Mutating a minibinder against an acyl-CoA thioesterase

The target is an acyl-CoA thioesterase from a Planctomycetota bacterium.

Target sequence: MGLLHHANYLIYFEQGRTELLRSSGYSYKDLEDQGYLLVLTKIEVRYRSPARYDDLLTLRTSTLRTTAARIDHGYELSREGVLVAEGSSTLACVDRDGKVQVLPEFLRGAD

Starting binder sequence: QPPPREVRRPPRLVLVEPRPDGRDRYLFIEQTVVLSPDEVRLRLRMRIMTPEEAERLMRERRAAMQ

The predicted pose of the binder on its target:
């Protein structure tokens, strides 16, 4: 069957948040080189309709909220306007010892 | 507000099913990134392919990219 395996959607979500960070002029490698590790602590996916391999999909990725040490992202995956999947995730910022630390200033909310 | 910018990324191959007979299955991902002030959109096309198909396609894409 040509249906897209559900685990692959997480690969797409990761691609989306990687490009969102790039749009700010940074990469996760740059952050790691500076001692900021962003680790996935929660992921939620709701599967709304099937997609097949070779479908042209659109993934919308946005920041939902930012706290001192965490970032929540939202995801909407669609095919020609029809929702295929939606989800959210939480990244936590840790140092190289795995201890939670505040995010770099450019990622923190101003609230 | 500035118009959206489109950026095409190099294709990505992800091994999704290693097989003992050497007929591994790869997910081939082509993507175009559309940048907006508040969000990023990706246009994605994914195919499952054999190692031979993957090698051929990557050679073709490298040749086309200059």
């Amino acid at each position: 069957m040509g249906l897209l395996h559900h685990a692959n959607y997480l690969i797409y979500f990761e691609q989306g948040r990687t490009e969102l960070l790039r749009s700010s002029g940074y990469s996760y490698k740059d952050l790691e080189d500076q001692g900021y590790l962003l680790v996935l602590t929660k992921i939620e996916v709701r599967y709304r309709s099937p997609a097949r391999y070779d479908d042209l999909l659109t993934l919308r990725t946005s920041t939902l909220r930012t706290t001192a040490a965490r970032i929540d992202h939202g995801y909407e995956l669609s095919r020609e306007g029809v929702l295929v999947a939606e989800g959210s995730s939480t990244l936590a910022c840790v140092d190289r010892d795995g201890k939670v630390q505040v995010l770099p200033e450019f990622l923190r909310g101003a609230d | 507000q500035p118009p959206p910018r489109e950026v095409r990324r190099p294709p990505r191959l992800v091994l999704v099913e290693p097989r003992p007979d050497g007929r591994d299955r790869y997910l081939f991902i082509e993507q175009t990134v559309v940048l907006s002030p508040d969000e990023v959109r990706l246009r994605l096309r994914m195919r499952i392919m054999t190692p031979e198909e993957a090698e051929r396609l990557m050679r073709e894409r490298r040749a086309a990219m200059q």

Every structure and every effect on binding described here comes from computation, not experiment.

1. The starting binder, our baseline, has no reliably modelled position on the target, so its contacts are unknown. If we make Leu42Tyr and Met46Val in its fourth strand, do we lose affinity? Yes, predicted affinity falls. The variant cannot be placed reliably either, which leaves the cause open, and both mutations are dropped.

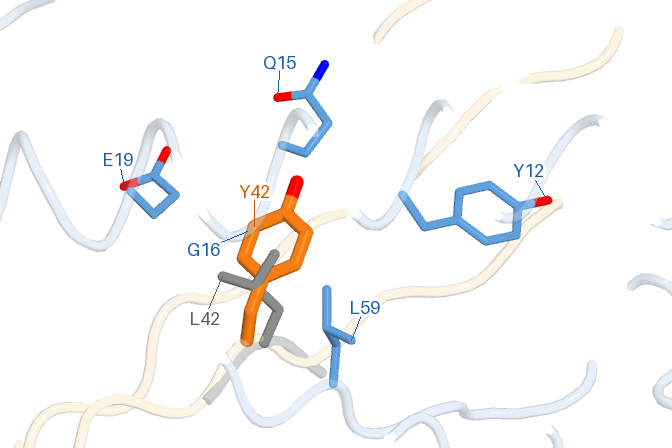
Binder Leu42Tyr near target Tyr12, Gln15, Glu19 and Leu59, with the old side chain gray, the new one orange and target residues blue. In every panel, a dashed line is a polar contact in that particular model; a bond that most other predictions lack is treated as absent in the text.

2. How is the favourability of binding affected by Arg12Tyr, at a second-strand position with no known partner? It goes down in the prediction. An aromatic ring replaces a positive charge, but the pose stays too uncertain to show why that matters. The baseline stands.

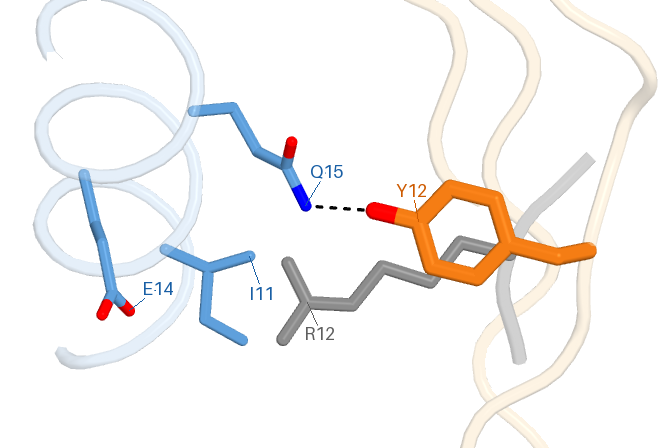
Binder Arg12Tyr with target Ile11, Glu14 and Gln15.

3. Is binding enhanced by Ile29Trp, at a third-strand position whose contacts are also unknown? No, predicted binding is essentially unaltered. The larger side chain brings no dependable pose and is not kept.

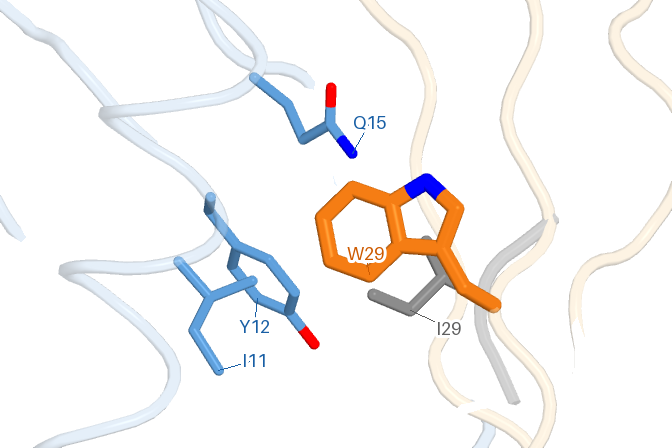
Binder Ile29Trp with target Ile11, Tyr12 and Gln15.

4. If we introduced Val40Tyr in the fourth strand, where the valine has no established contacts, should we expect the binder to improve? No, expect a decline. With the placement still doubtful, no contact explains the result, and valine stays.

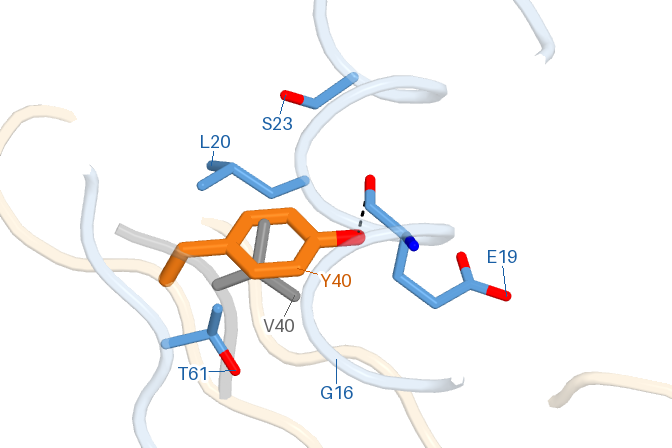
Binder Val40Tyr with target Gly16, Glu19, Leu20 and Ser23.

5. Suppose Leu44Ala and Ile48Val were present, shortening two fourth-strand side chains with no known partners. Would this become a poorer binder? No, it is predicted to be a better one, and it becomes the baseline. A credible pose emerges: binder Ala44 rests against target Tyr12 and makes a backbone hydrogen bond with target Leu57, while binder Val48 lies against target Tyr53. Smaller side chains may let the strand settle alongside the target's own, though neither mutation can be credited separately.

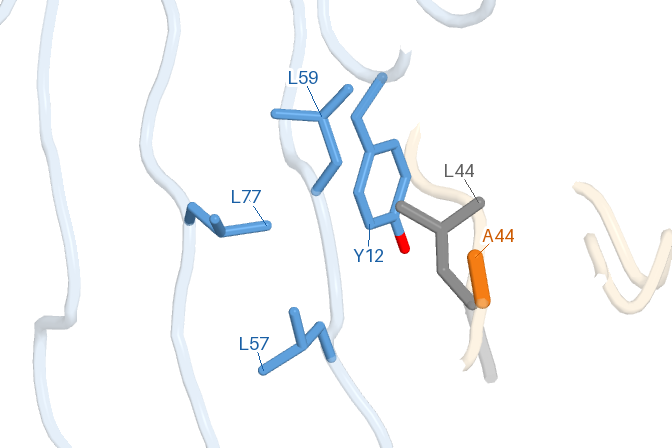
Binder Leu44Ala with target Tyr12, Leu57, Leu59 and Leu77.

6. In the binder's third strand, Arg25 leans on target Tyr53 and hydrogen-bonds to it, while Glu30 has no lasting partner. Would swapping the baseline for the Arg25Pro, Glu30Lys variant improve our hit? No, the prediction is a setback, and the pose becomes unreliable. Proline cannot make arginine's hydrogen bond and suits strands poorly, but the charge reversal could also contribute. Neither is kept.

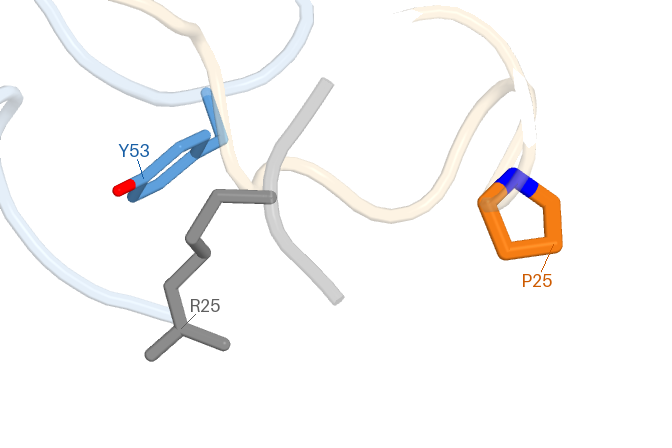
Binder Arg25Pro near target Tyr53, with the variant laid onto the earlier design's pose.

7. Binder Leu27 touches target Ile11 and Tyr12, and binder Arg45 lies along target Asp54 and Leu56, hydrogen-bonding to the Asp54 backbone. If we make Leu27Val and Arg45Gln, do we lose affinity? Yes, predicted affinity falls, and both are discarded. No trustworthy pose remains. Either shorter side chain may fail to reach its former partners.

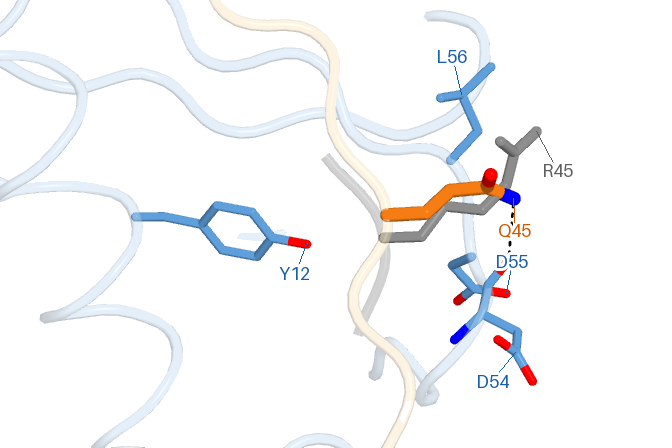
Binder Arg45Gln with target Tyr12, Asp54, Asp55 and Leu56.

8. Binder Leu27 touches target Ile11 and Tyr12, while binder Leu42 sits against Gln15 and Glu19 of the target helix and pairs its backbone with target Leu59. How is the favourability of binding affected by Leu27Phe with Leu42Arg? It is computed to drop sharply, so the baseline holds. The binder loses its defined position. A bulkier ring or a long, charged side chain could each crowd the helix.

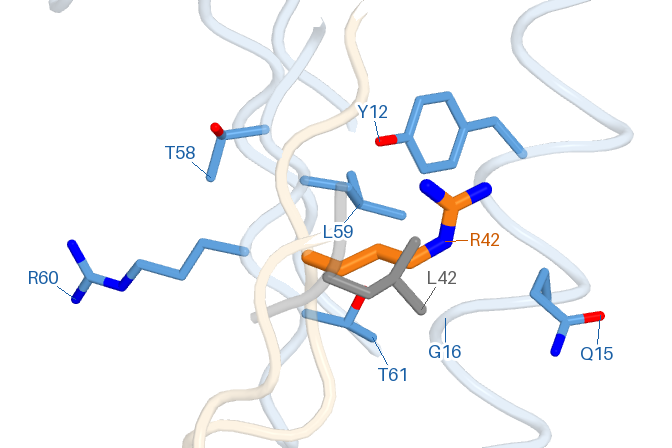
Binder Leu42Arg with target Tyr12, Gln15, Gly16 and Leu59, the variant laid onto the earlier design's pose.

9. Binder Arg41, in the fourth strand, lies against target Arg60. Is binding enhanced by Arg41Glu? Yes, predicted binding is greatly enhanced, and this variant becomes the baseline. Glu41 forms a salt bridge with target Arg60 and touches target Thr58, so attraction probably replaces repulsion between like charges. Farther away, binder Arg9 now hydrogen-bonds to the backbone of target Glu19 and meets target Ser23, and binder Arg12 hydrogen-bonds to target Gln15.

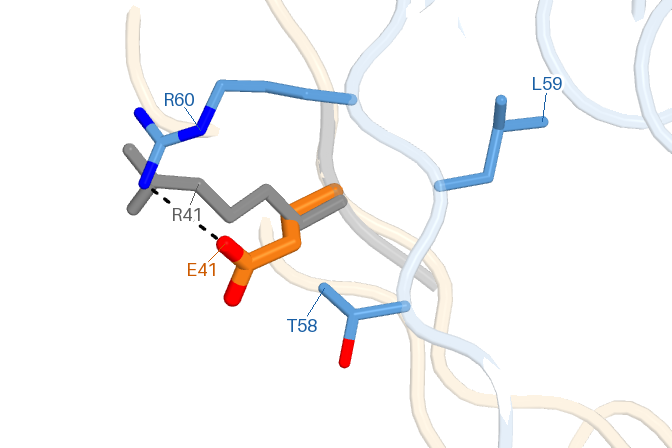
Binder Arg41Glu with target Thr58, Leu59 and Arg60.

10. Binder Leu27 now contacts target Tyr12 and Gln15, and binder Leu42 covers target Gln15, Gly16 and Glu19 while pairing with Leu59. If we introduced Leu27Ile and Leu42Asn, should we expect improvement? No, expect a steep decline. The pose turns uncertain, and neither mutation is kept. Polar asparagine may be a poor substitute in a spot that leucine packs, although the altered branching at position 27 could share the blame.

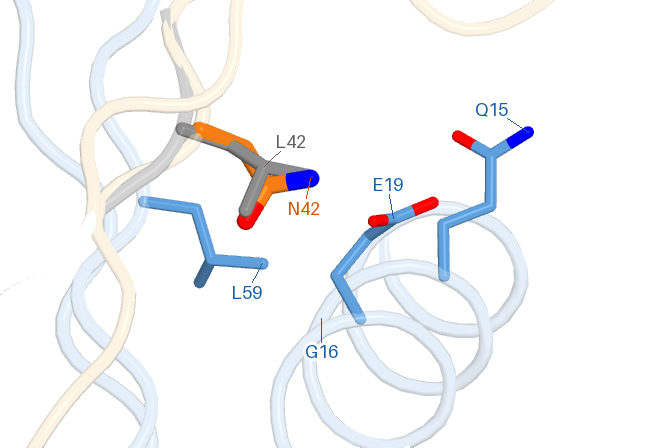
Binder Leu42Asn with target Gln15, Gly16, Glu19 and Leu59.

11. Binder Arg47, in the fourth strand, forms a salt bridge with Asp54 in a target loop. Suppose Arg47Leu were present: would this become a poorer binder? Yes, a much poorer one by prediction, so arginine stays. Leucine touches Asp54 but cannot complement its charge, a likely reason for the loss. The binder also appears to shift, gaining contacts with target Ile11 and Tyr12 while its Arg9 leaves target Glu19, Arg22 and Ser23.

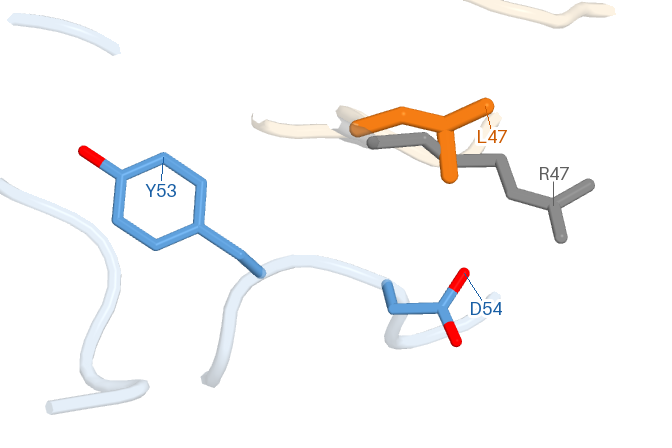
Binder Arg47Leu with target Tyr53 and Asp54.

12. Binder Asp38, in a loop, touches target Thr63 and shares a backbone hydrogen bond with it, while binder Arg47 bridges to target Asp54. Would swapping the baseline for the Asp38Asn, Arg47Leu variant improve our hit? No, it is a large predicted setback and is dropped. Asn38 only grazes the target around Thr63, Leu47 scarcely reaches Asp54, and binder Arg9 again comes away. Arg47Leu did comparable harm alone, so it probably accounts for this.

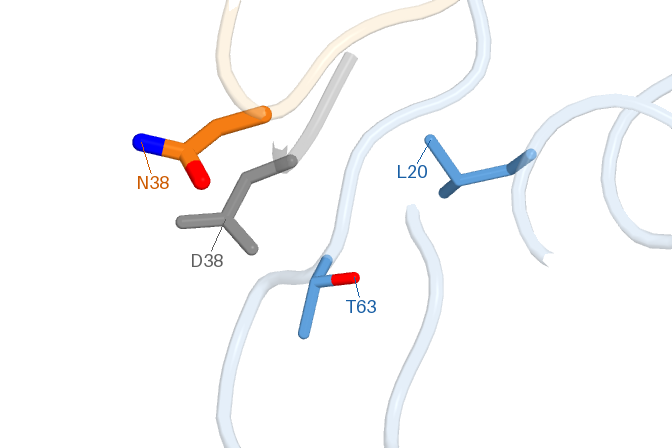
Binder Asp38Asn with target Leu20 and Thr63.

13. If we make Leu42Gln alone, replacing the binder side chain that covers target Gln15, Gly16 and Glu19, do we lose affinity? Yes, predicted affinity falls steeply, and leucine stays. Gln42 keeps the backbone pairing with target Leu59 but trades the old packing for contact and a backbone hydrogen bond with target Tyr12. Binder Arg9 also disengages. Since every replacement tried here is more polar and comes in a poorer variant, this spot seems to favour a hydrophobic side chain of leucine's size.

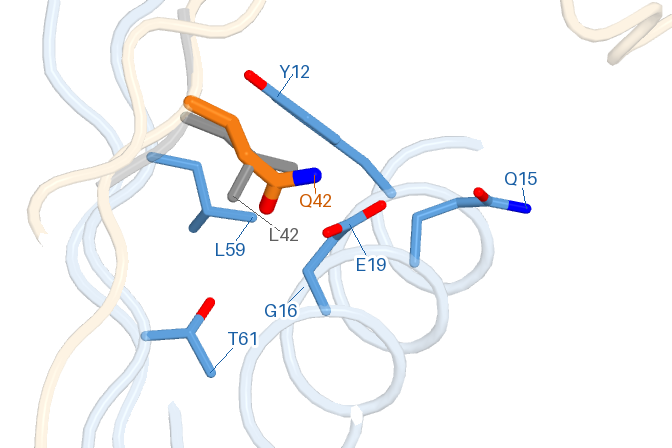
Binder Leu42Gln with target Tyr12, Gln15, Gly16, Glu19 and Leu59.

14. Binder Arg12 hydrogen-bonds to target Gln15 and forms a salt bridge with Glu19, close to the like-charged Arg22; binder Asp38 pairs with target Thr63. How is the favourability of binding affected by Arg12Tyr with Asp38Asn? It is about unchanged in the prediction, and the baseline stands. The binder's new tyrosine hydrogen-bonds to both Gln15 and Glu19, and Asn38 still pairs with Thr63. These bonds may offset the lost salt bridge and some lost contacts at binder Arg9 and Val14.

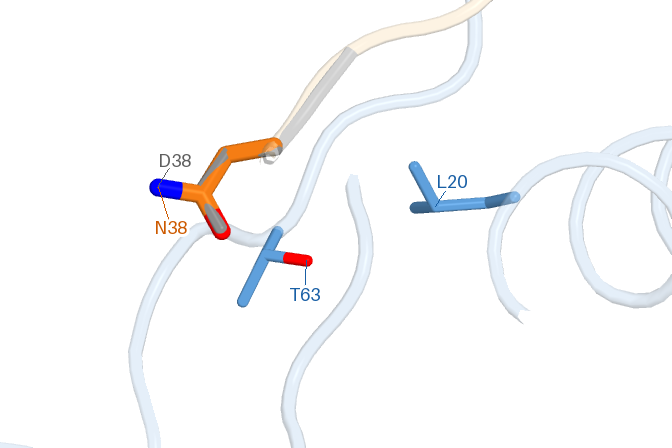
Binder Asp38Asn with target Leu20 and Thr63.

15. Is binding enhanced by Arg12Tyr alone, at the binder position that engages target Gln15 and Glu19? No, predicted binding is greatly diminished, so arginine stays. This time the tyrosine holds only Gln15, and binder Arg9 loses target Glu19, Arg22 and Ser23. Keeping a grip on Glu19 may be what counts, but the contacts do not explain why the outcome differs when Asn38 is present.

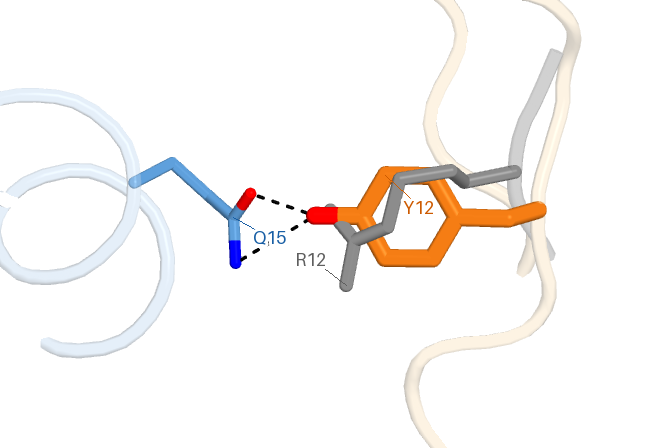
Binder Arg12Tyr near target Gln15, with the old binder laid onto the new pose.

16. If we introduced Asp38Asn alone, where the binder loop pairs with target Thr63, should we expect improvement? No, expect no meaningful change, and aspartate is retained. Asn38 makes the same contacts, though binder Arg9 slips off target Ser23. The hydrogen bond to Thr63 joins backbone atoms, which probably makes the side chain's charge unimportant.

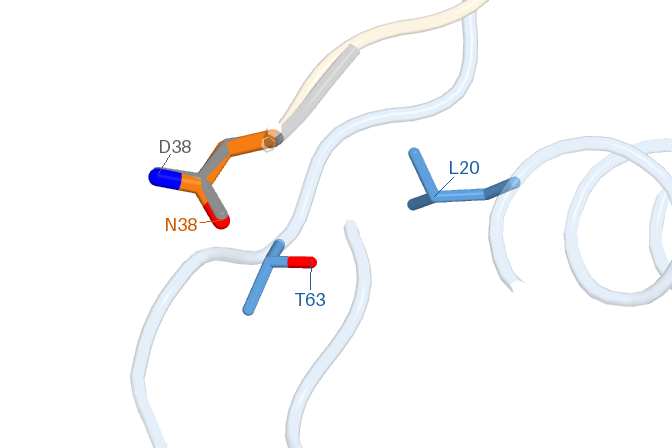
Binder Asp38Asn with target Leu20 and Thr63.

17. Arg61, in the binder's helix, has no persistent contact with the target. Suppose Arg61Ala were present: would this become a poorer binder? Yes, a far poorer one by prediction, and the baseline holds. Alanine makes no lasting contact either, yet binder Arg9 detaches while binder Val14, Leu27 and Ile29 gain contacts. Nothing at position 61 explains this. The similar shifts in trials 11, 12 and 15 suggest an easily disturbed pose, a reason for caution about the local explanations given there.

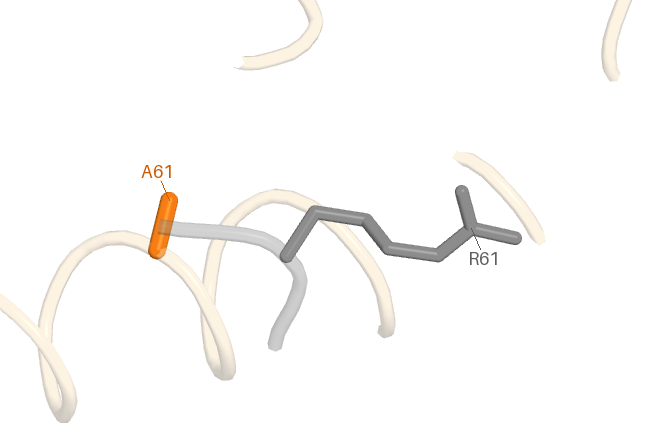
Binder Arg61Ala, with the old binder laid onto the new pose and no target residue close enough to draw.

18. Binder Gln31, in the third strand, has no regular partner, while binder Asp38 pairs with target Thr63. Would swapping the baseline for the Gln31Glu, Asp38Asn variant improve our hit? No, it is predicted to be a lateral change and is not adopted. Glu31 also finds no partner and Asn38 keeps the pairing, so the interface probably feels little difference.

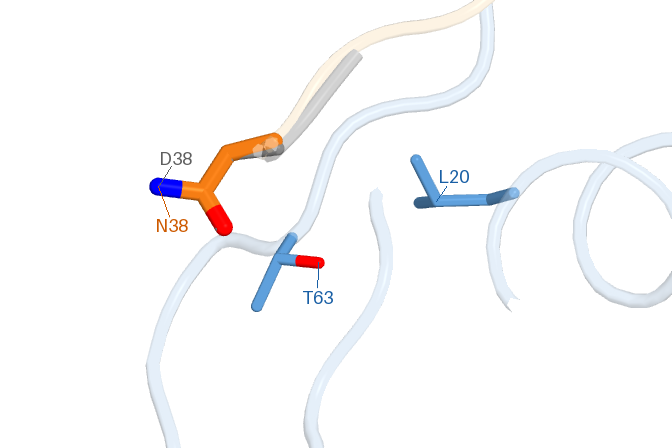
Binder Asp38Asn with target Leu20 and Thr63.

19. Binder Ala44 shares a backbone hydrogen bond with target Leu57, and binder Arg47 bridges to target Asp54. If we make Ala44Pro and Arg47Ala, do we lose affinity? Yes, predicted affinity falls sharply, and the baseline stays. The binder can no longer be placed with confidence. Proline lacks the backbone NH used in strand pairing and alanine cannot form a salt bridge, so either could be responsible.

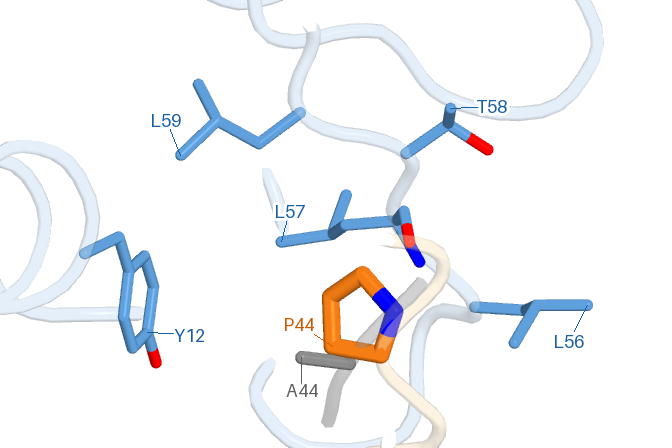
Binder Ala44Pro with target Tyr12, Leu56, Leu57, Thr58 and Leu59.

The best design overall comes from trial 9 and carries Arg41Glu, Leu44Ala and Ile48Val. It is predicted to bind far better than the starting binder, with a confidently modelled interface.

Final binder sequence: QPPPREVRRPPRLVLVEPRPDGRDRYLFIEQTVVLSPDEVELRARMRVMTPEEAERLMRERRAAMQ

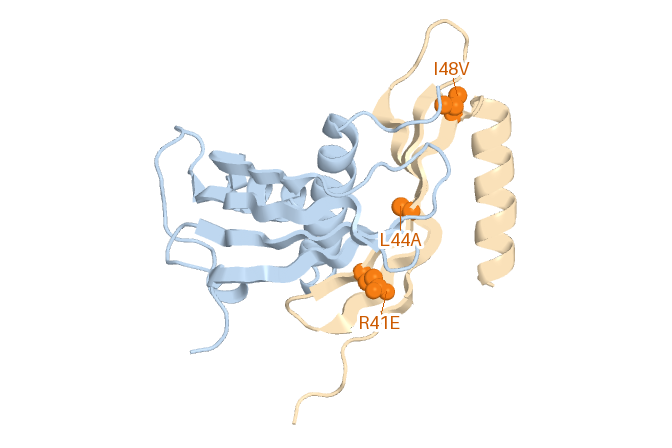
The whole final complex, with the target pale blue, the binder pale orange and the side chains that differ from the start as orange spheres.

What does this target want from a binder? The predictions favour a strand running alongside its own, with the backbones of binder residues 38, 40, 42, 44 and 46 bonding to target Thr63, Thr61, Leu59, Leu57 and Asp54. Along that strand they favour complementary charges: binder Glu41, with Glu39, facing target Arg60, and binder Arg47 facing target Asp54. They also favour leucine at binder position 42 against the target helix, and the smaller Ala44 and Val48, which were introduced only together. Position 38 accepts aspartate or asparagine.

The binder's other strands cover the target helix and its surroundings. Binder Arg9 and Arg12 engage target Glu19, binder Leu27 lies on target Tyr12 and Gln15, and binder Arg25 holds target Tyr53, although positions 9, 25 and 27 were never changed on their own.

The predictions argue against a positive charge facing target Arg60, a polar side chain at binder position 42, losing the charge at binder position 47 and, less directly, proline in the binder's strands. They also caution against treating a residue outside the interface, such as binder Arg61, as free to change.